Shaping a minibinder for a DNA repair methyltransferase

The target is methylated-DNA--[protein]-cysteine S-methyltransferase, which repairs DNA by moving an alkyl group from a damaged base onto one of its own cysteines. The site spans two helices and their neighboring loops, and an 89-residue minibinder meets it mainly with its third and fourth helices.

Target sequence: MTTYTVETLDTPDGPFTLVENPEGAVVAAGWSADVEGVAGRARLAPADLTAGACRASAAVRAFYAGDVEAPARVPVAQHGTAFQRAVWTALREIPRGEVRRYGELAAELGSPGASRAVGAACGRNAVALFVPCHRVVGASGSLTGFAWGVEVKRELLTREGATV

Starting binder: EKELTKEEYISEIEKYLKLFEENPEIKENVIKYLKEHGEDEEEVREEFDRIEELYKKPELEKYEPVQLEALLESLQVDKAIYDIYIEEQ

Predicted structure:
């Protein structure tokens, strides 16, 4: 029987919910108090969730206290196709304070011309903050397409020292 | 998680490329949709040009399955964008 721990934190960007597996890896996270909505992005049923203190919550608090690299050290676990996993791995390699365009990531992954597949993989990211899809921007620097809203995306980038 | 063989990826890609070749309005409407949603038209057109180059320049057989998956998904997304845009018109 697998039981996931769910915790909702207050942050300057609003409530933030994260879900951990028993090994302490984050499997879902986002800026919402809707626990079922956040967990549903990772296809987790409400019956598998137990409210409790997540180990990764310390990294969220550290991020908002100024240690913007704290989330990068937290283990994550997501299921996806080989390309989706390659995108999510590449996202975690984008340094804080930097952004990438969707086409740049596509080329880096050996698939020039596949920027919309990168965008789709970013949209399927269930583990916000810890897998930093907010560091990818549109062709003209557009911040649209972030599941948690453009305001949150802008605030995250500002805290990380990125100019957008 | 869908896992296709390399041959299946190539077959699906060829169906989409033929569809877009036979229906050039798909590309133009996808470009219009993306522009209306904040994308830069010139950069979007360059993206379509890269796809055409990949199809013409190297044979699809030279790519690894993960690269073919990415190409197929991009084509599927473009078709989906077209379908949405036309329905909204």
């Amino acid at each position: 029987m697998t039981t996931y721990t769910v915790e909702t934190l207050d942050t300057p960007d609003g409530p933030f919910t994260l879900v951990e597996n028993p090994e302490g890896a984050v499997v879902a996270a986002g800026w919402s108090a809707d626990v079922e909505g956040v967990a549903g992005r990772a296809r987790l049923a409400p019956a598998d969730l137990t409210a409790g203190a997540c180990r990764a919550s310390a990294a969220v608090r550290a991020f908002y206290a100024g240690d913007v690299e704290a989330p990068a050290r937290v283990p994550v676990a997501q299921h996806g196709t080989a390309f989706q996993r390659a995108v999510w791995t590449a996202l975690r390699e984008i340094p804080r304070g930097e952004v990438r365009r969707y086409g740049e990531l596509a080329a880096e992954l050996g698939s020039p011309g596949a920027s919309r597949a990168v965008g789709a993989a970013c949209g399927r990211n269930a583990v916000a903050l810890f897998v930093p899809c907010h560091r990818v921007v549109g062709a003209s620097g557009s911040l649209t397409g972030f599941a948690w809203g453009v305001e949150v995306k802008r605030e995250l980038l500002t805290r990380e020292g990125a100019t957008v | 998680e869908k896992e296709l063989t390399k041959e299946e990826y190539i077959s699906e890609i060829e169906k989409y490329l033929k569809l877009f070749e036979e229906n050039p309005e798909i590309k133009e409407n996808v470009i219009k949709y993306l522009k209306e949603h904040g994308e830069d038209e010139e950069e979007v057109r360059e993206e379509f040009d890269r796809i055409e180059e990949l199809y013409k320049k190297p044979e699809l057989e030279k790519y690894e399955p993960v690269q073919l998956e990415a190409l197929l998904e991009s084509l599927q997304v473009d078709k989906a964008i077209y379908d949405i845009y036309i329905e909204e018109q």

All structures here are computed, so every effect on binding is a prediction, not a measurement.

1. Upon changing binder Gln67 to Val, the complex is predicted to form about as readily as before. This helix 4 glutamine hydrogen-bonds to the backbone of target Gly110, whereas valine only grazes Gly110 and Ser111. That bond seems dispensable, but the starting design stays in place.

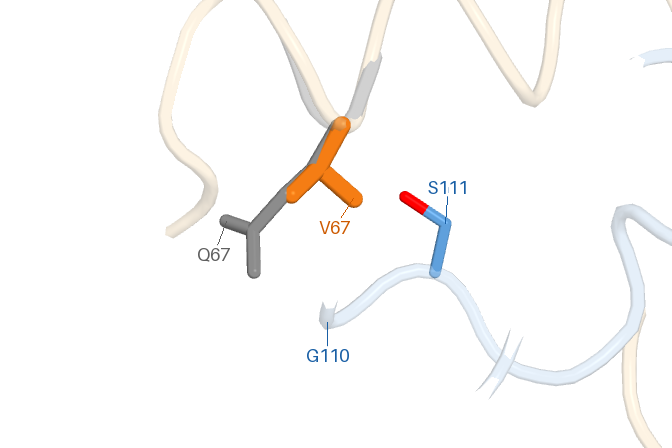
Gln67 to Val beside target Gly110 and Ser111, with the old side chain gray, the new one orange and target residues blue. Dashes in these pictures mark polar contacts in a single prediction; the text goes by what most predictions agree on, which may be fewer bonds.

2. What is modeled here is Ala70 to Ile, and it appears to impair binding. The alanine, in helix 4, rests against target Phe83. With isoleucine there is no reliable bound arrangement, perhaps because a bulky, branched side chain cannot fit there. Alanine stays.

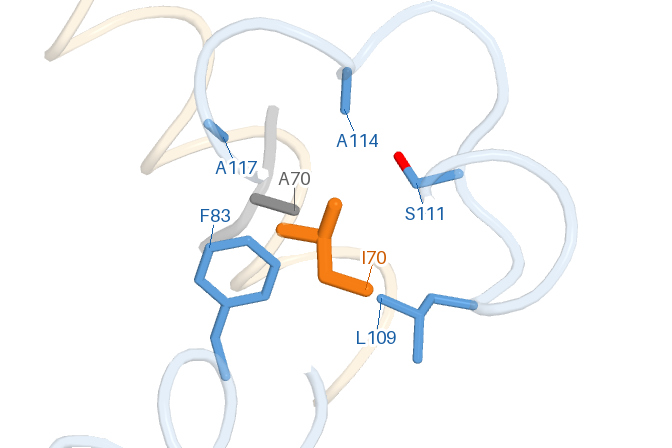
Ala70 to Ile among target Phe83, Leu109, Ser111, Ala114 and Ala117.

3. For Ala70 to Gly, predicted binding is much higher. Glycine only brushes target Phe83, Ala114 and Ala117, but its neighbors adjust. Binder Gln67 trades its bond to target Gly110 for a backbone hydrogen bond with Ser111, and binder Glu69 gains one to the backbone of target Ala82. Removing the methyl group probably lets the helix settle closer, which also fits the isoleucine result. This becomes the best design so far.

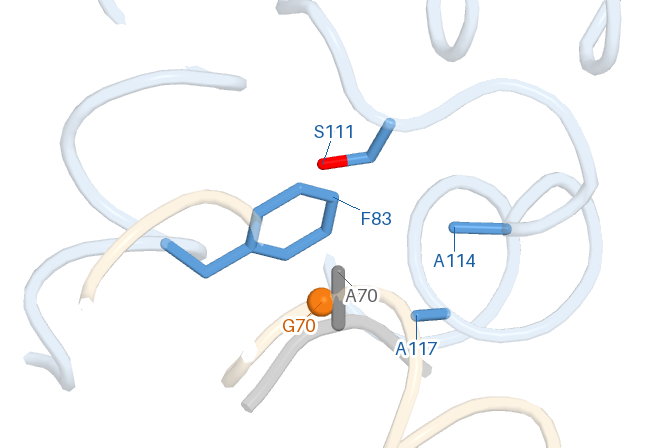
Ala70 to Gly with target Phe83, Ser111, Ala114 and Ala117.

4. As far as predicted binding goes, Phe48 to Ile with Gly70 to Pro is strongly detrimental. Beforehand, binder Phe48 in helix 3 lightly touches target Arg116; afterward, the binder cannot be placed with confidence. Proline may distort helix 4, though the two effects cannot be separated. Neither replacement is kept.

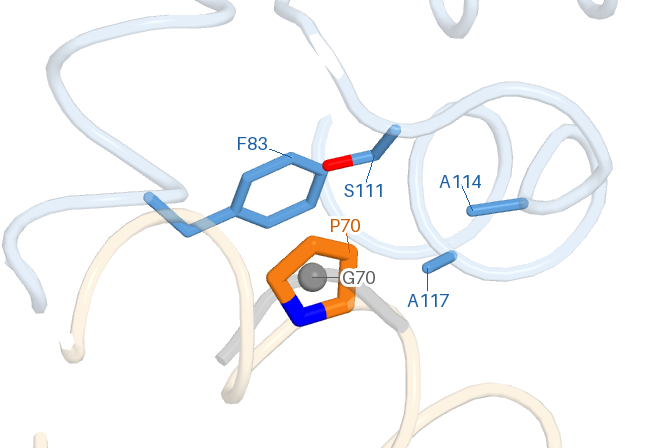
Gly70 to Pro with target Phe83, Ser111, Ala114 and Ala117.

5. Tyr63 to Met is worth a look, because it improves modeled binding. The tyrosine, in a binder loop, skims target Gly110, while methionine skims both Gly110 and Ser111. Such faint contacts do not explain the gain. Met63 is carried forward.

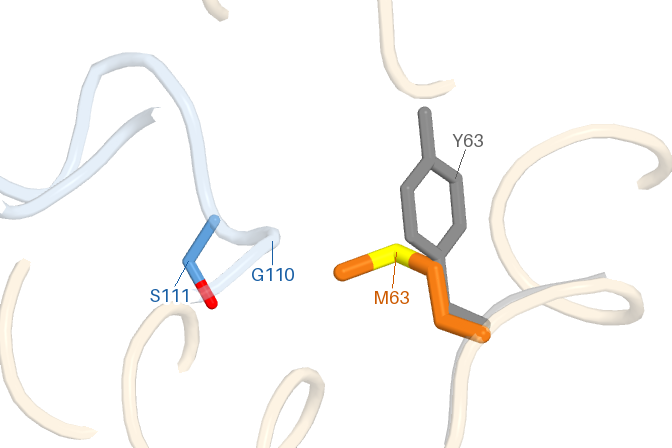
Tyr63 to Met near target Gly110 and Ser111.

6. The variant with Glu69 to Ile and Glu73 to Phe is predicted to bind far less well than the best design so far. In helix 4, Glu69 hydrogen-bonds to target Thr81 and the backbone of Ala82 and Phe83, while binder Glu73 lies against target Ala117. The variant yields no trustworthy complex. Isoleucine's side chain cannot make those bonds, and phenylalanine may be too large, so either could be responsible. Both are dropped.

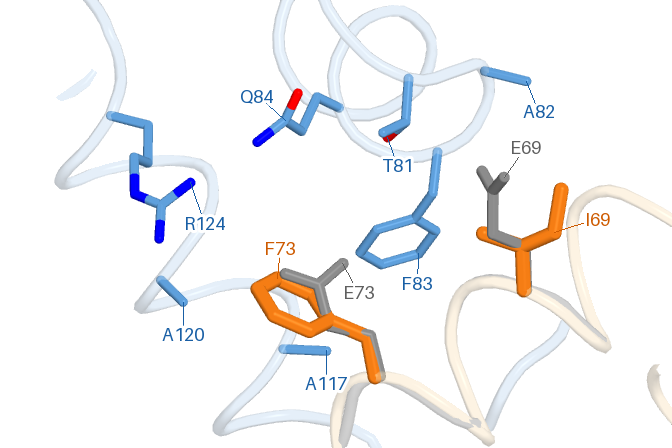
Glu69 to Ile and Glu73 to Phe facing target Thr81, Ala82, Phe83 and Ala117.

7. Upon changing Tyr55 to Gln and Val66 to Ile, the complex is expected to form less readily. Tyr55, in helix 3, leans on target Pro112 and hydrogen-bonds to its backbone; glutamine makes no lasting contact. In helix 4, isoleucine covers target Ala82 and Phe83 just as valine does. The cost could come from the lost tyrosine contacts or the added bulk, and the pair is set aside.

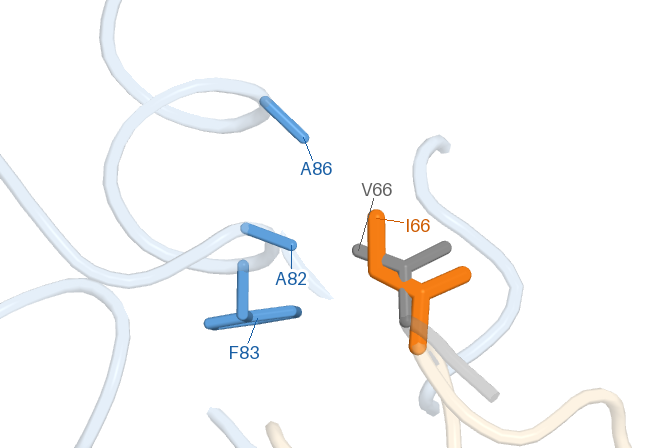
Val66 to Ile against target Ala82, Phe83 and Ala86.

8. This time the model carries Tyr55 to Val, which appears to leave binding about the same. Valine also loses hold of target Pro112, but other contacts appear, including binder Arg50 with target Gly113 and binder Leu71 with target Ser111. The tyrosine thus looks replaceable, which casts some suspicion on Ile66 in the previous variant. With nothing gained, Tyr55 stays.

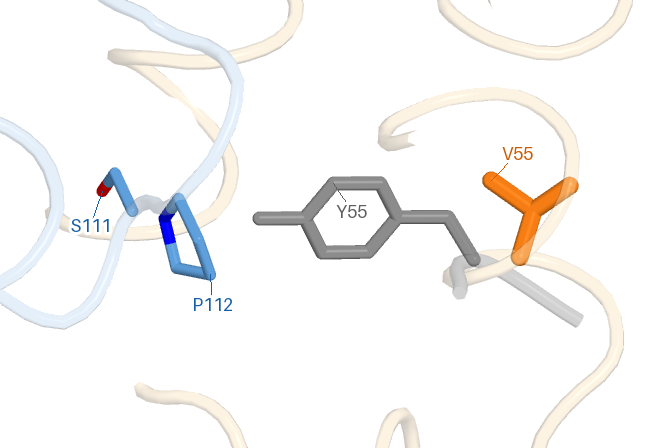
Tyr55 to Val beside target Ser111 and Pro112.

9. For Glu47 to Asp with Arg50 to Thr, both in helix 3, computed binding is higher. Aspartate keeps glutamate's hydrogen bond to target Ser115 and salt bridge with Arg116, and adds contact with Gly113. Threonine meets target Pro112 and Gly113, where arginine meets only Pro112. Shorter side chains may nestle better against this loop, though neither can be credited alone. Both are kept.

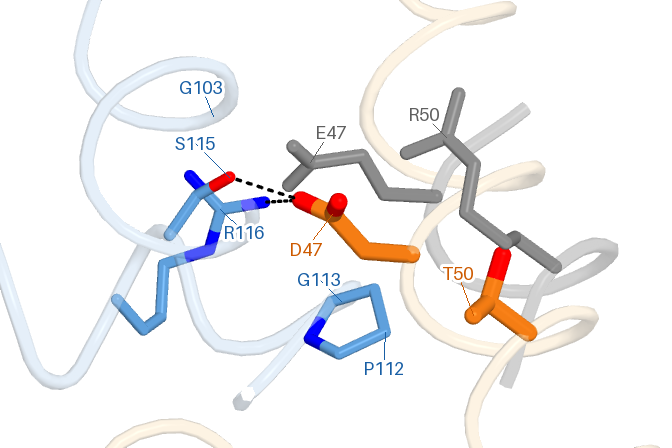
Glu47 to Asp and Arg50 to Thr along target Pro112, Gly113, Ser115 and Arg116.

10. In terms of modeled binding, Glu69 to His with Ser74 to Ala is highly detrimental. Histidine touches target Thr81 and Phe83 but loses glutamate's bonds to the backbone of Ala82 and Phe83. Alanine, further along helix 4, still touches target Ala114 but lacks the hydroxyl that bonds to the backbone of Arg116 and Ala117. Losing two sets of polar anchors together plausibly explains the drop, and the variant is discarded.

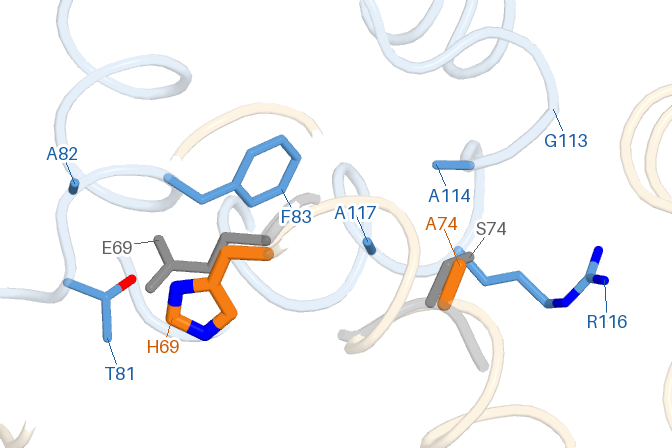
Glu69 to His and Ser74 to Ala with target Thr81, Phe83, Ala114, Arg116 and Ala117.

11. Asp47 to Met deserves a look, because it sharply impairs predicted binding. Methionine lies against target Gly113 and Arg116 but gives up the hydrogen bond to Ser115 and the salt bridge with Arg116. As a lone replacement, it suggests that nonpolar contact is a poor substitute for a carboxylate here. Asp47 stays.

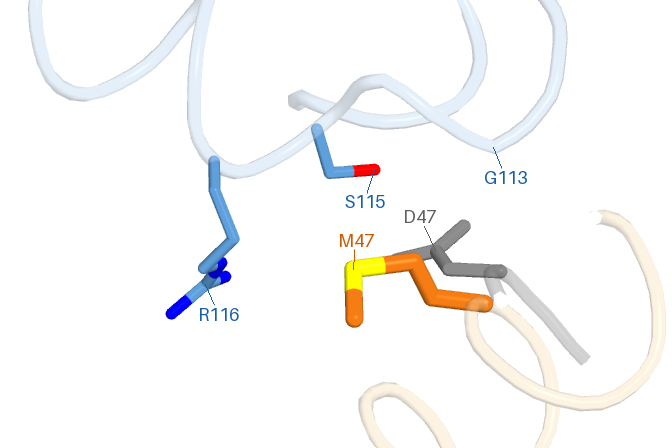
Asp47 to Met beside target Gly113, Ser115 and Arg116.

12. The variant with Glu43 to Leu and Leu71 to Asp falls far short of the best design so far in predicted binding. Position 43, in helix 3, hardly reaches the target with either side chain. Leu71, in helix 4, sits against target Ser111, whereas aspartate only grazes Ser111 and Ala114. Binder Ser74 also loses its bond to target Arg116. Partly burying a charge may be the problem, and a new salt bridge from binder Glu73 to target Arg124 does not rescue the variant. Neither replacement is kept.

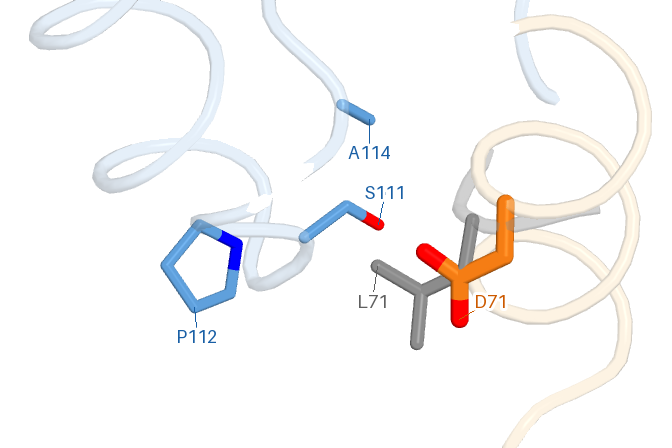
Leu71 to Asp near target Ser111, Pro112 and Ala114.

13. Upon changing Asp47 to Glu and Val66 to Glu, the modeled complex forms much less readily. Glu47 keeps the same target partners as aspartate, while Glu66 retains target Ala82 but loses Phe83. Trading a nonpolar contact with that ring for a charge seems the likelier cause, although it is not tested alone. Both are dropped.

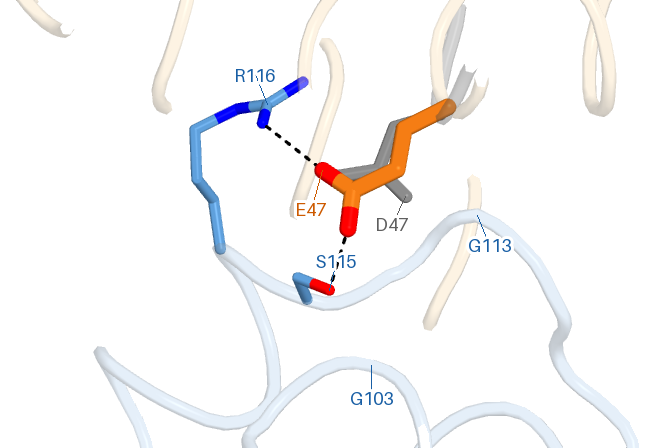
Asp47 to Glu with target Gly103, Gly113, Ser115 and Arg116.

14. What is modeled in this case is Glu73 to Val with Glu87 to Lys, and the pair appears to enhance binding. Glu73 at this stage hydrogen-bonds to target Thr81; valine instead rests on target Ala117, while binder Glu69 picks up a bond to Thr81 and loses the one to Ala82. Position 87, in a binder loop, has no persistent target contact either way. Valine may suit the small nonpolar alanine, but the shift in overall charge could also matter. Both are carried forward.

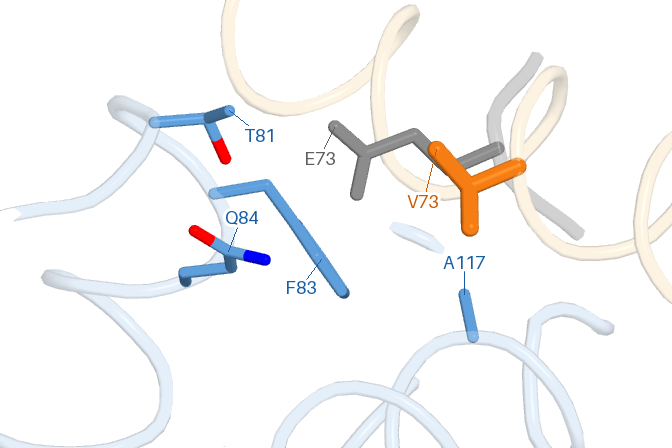
Glu73 to Val among target Thr81, Phe83, Gln84 and Ala117.

15. For Ser74 to Phe, predicted binding is lower. Serine hydrogen-bonds to the backbone of target Ala114, Arg116 and Ala117. The ring touches target Gly113, Ala114 and Arg116 but cannot make those bonds, and binder Val77 loses contact with Arg116. A small hydroxyl seems a better match than bulk, and Ser74 stays.

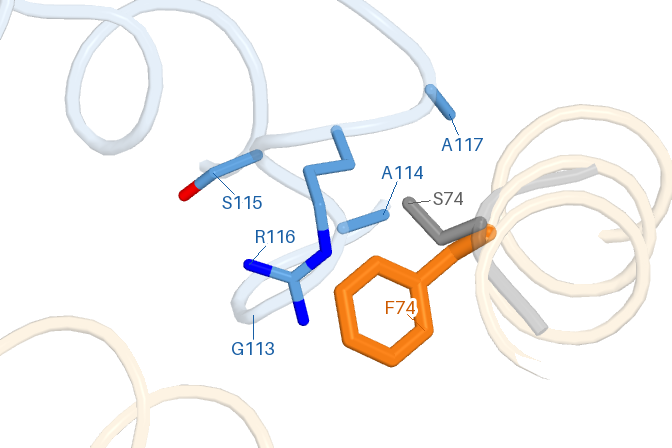
Ser74 to Phe against target Gly113 through Ala117.

The best design overall is variant 14, which is predicted to bind far better than the start and has a confidently modeled interface. It carries Asp47, Thr50, Met63, Gly70, Val73 and Lys87.

Final binder: EKELTKEEYISEIEKYLKLFEENPEIKENVIKYLKEHGEDEEEVREDFDTIEELYKKPELEKMEPVQLEGLLVSLQVDKAIYDIYIKEQ

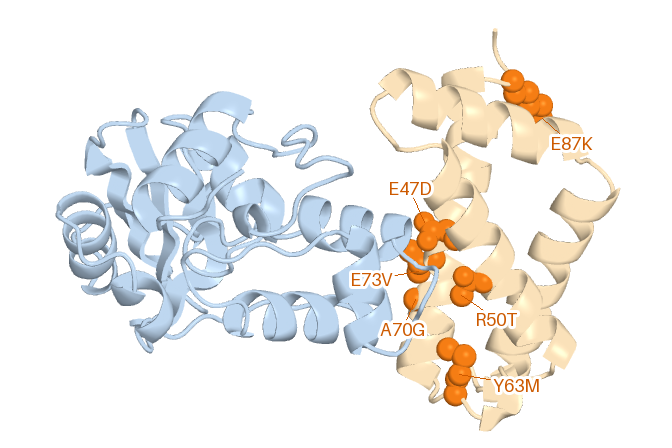
The final complex, with the target pale blue, the binder pale orange and side chains that differ from the start as orange spheres.

The predictions favor a binder that lies close to the target and supplies well-placed polar groups. Glycine at binder position 70 gives the clearest gain. Around it, the models favor Glu69 for target Thr81 and the Phe83 backbone, Ser74 for the target backbone from Ala114 to Ala117, and an acidic residue at 47 for target Ser115 and Arg116. Binder Asp78 also pairs with that arginine, though it is never varied.

The favored packing comes from binder Val66 on target Ala82 and Phe83, Leu71 on target Ser111, Val73 on target Ala117 and Thr50 on target Pro112 and Gly113, although this evidence comes from paired replacements. Methionine is preferred over tyrosine at binder position 63, while 55 and 67 each tolerate valine. The predictions argue against bulk at 70 or 74 and against removing the carboxylate at 47. More tentatively, they disfavor proline at 70, losing glutamate at 69, and negative charge at 66 or 71.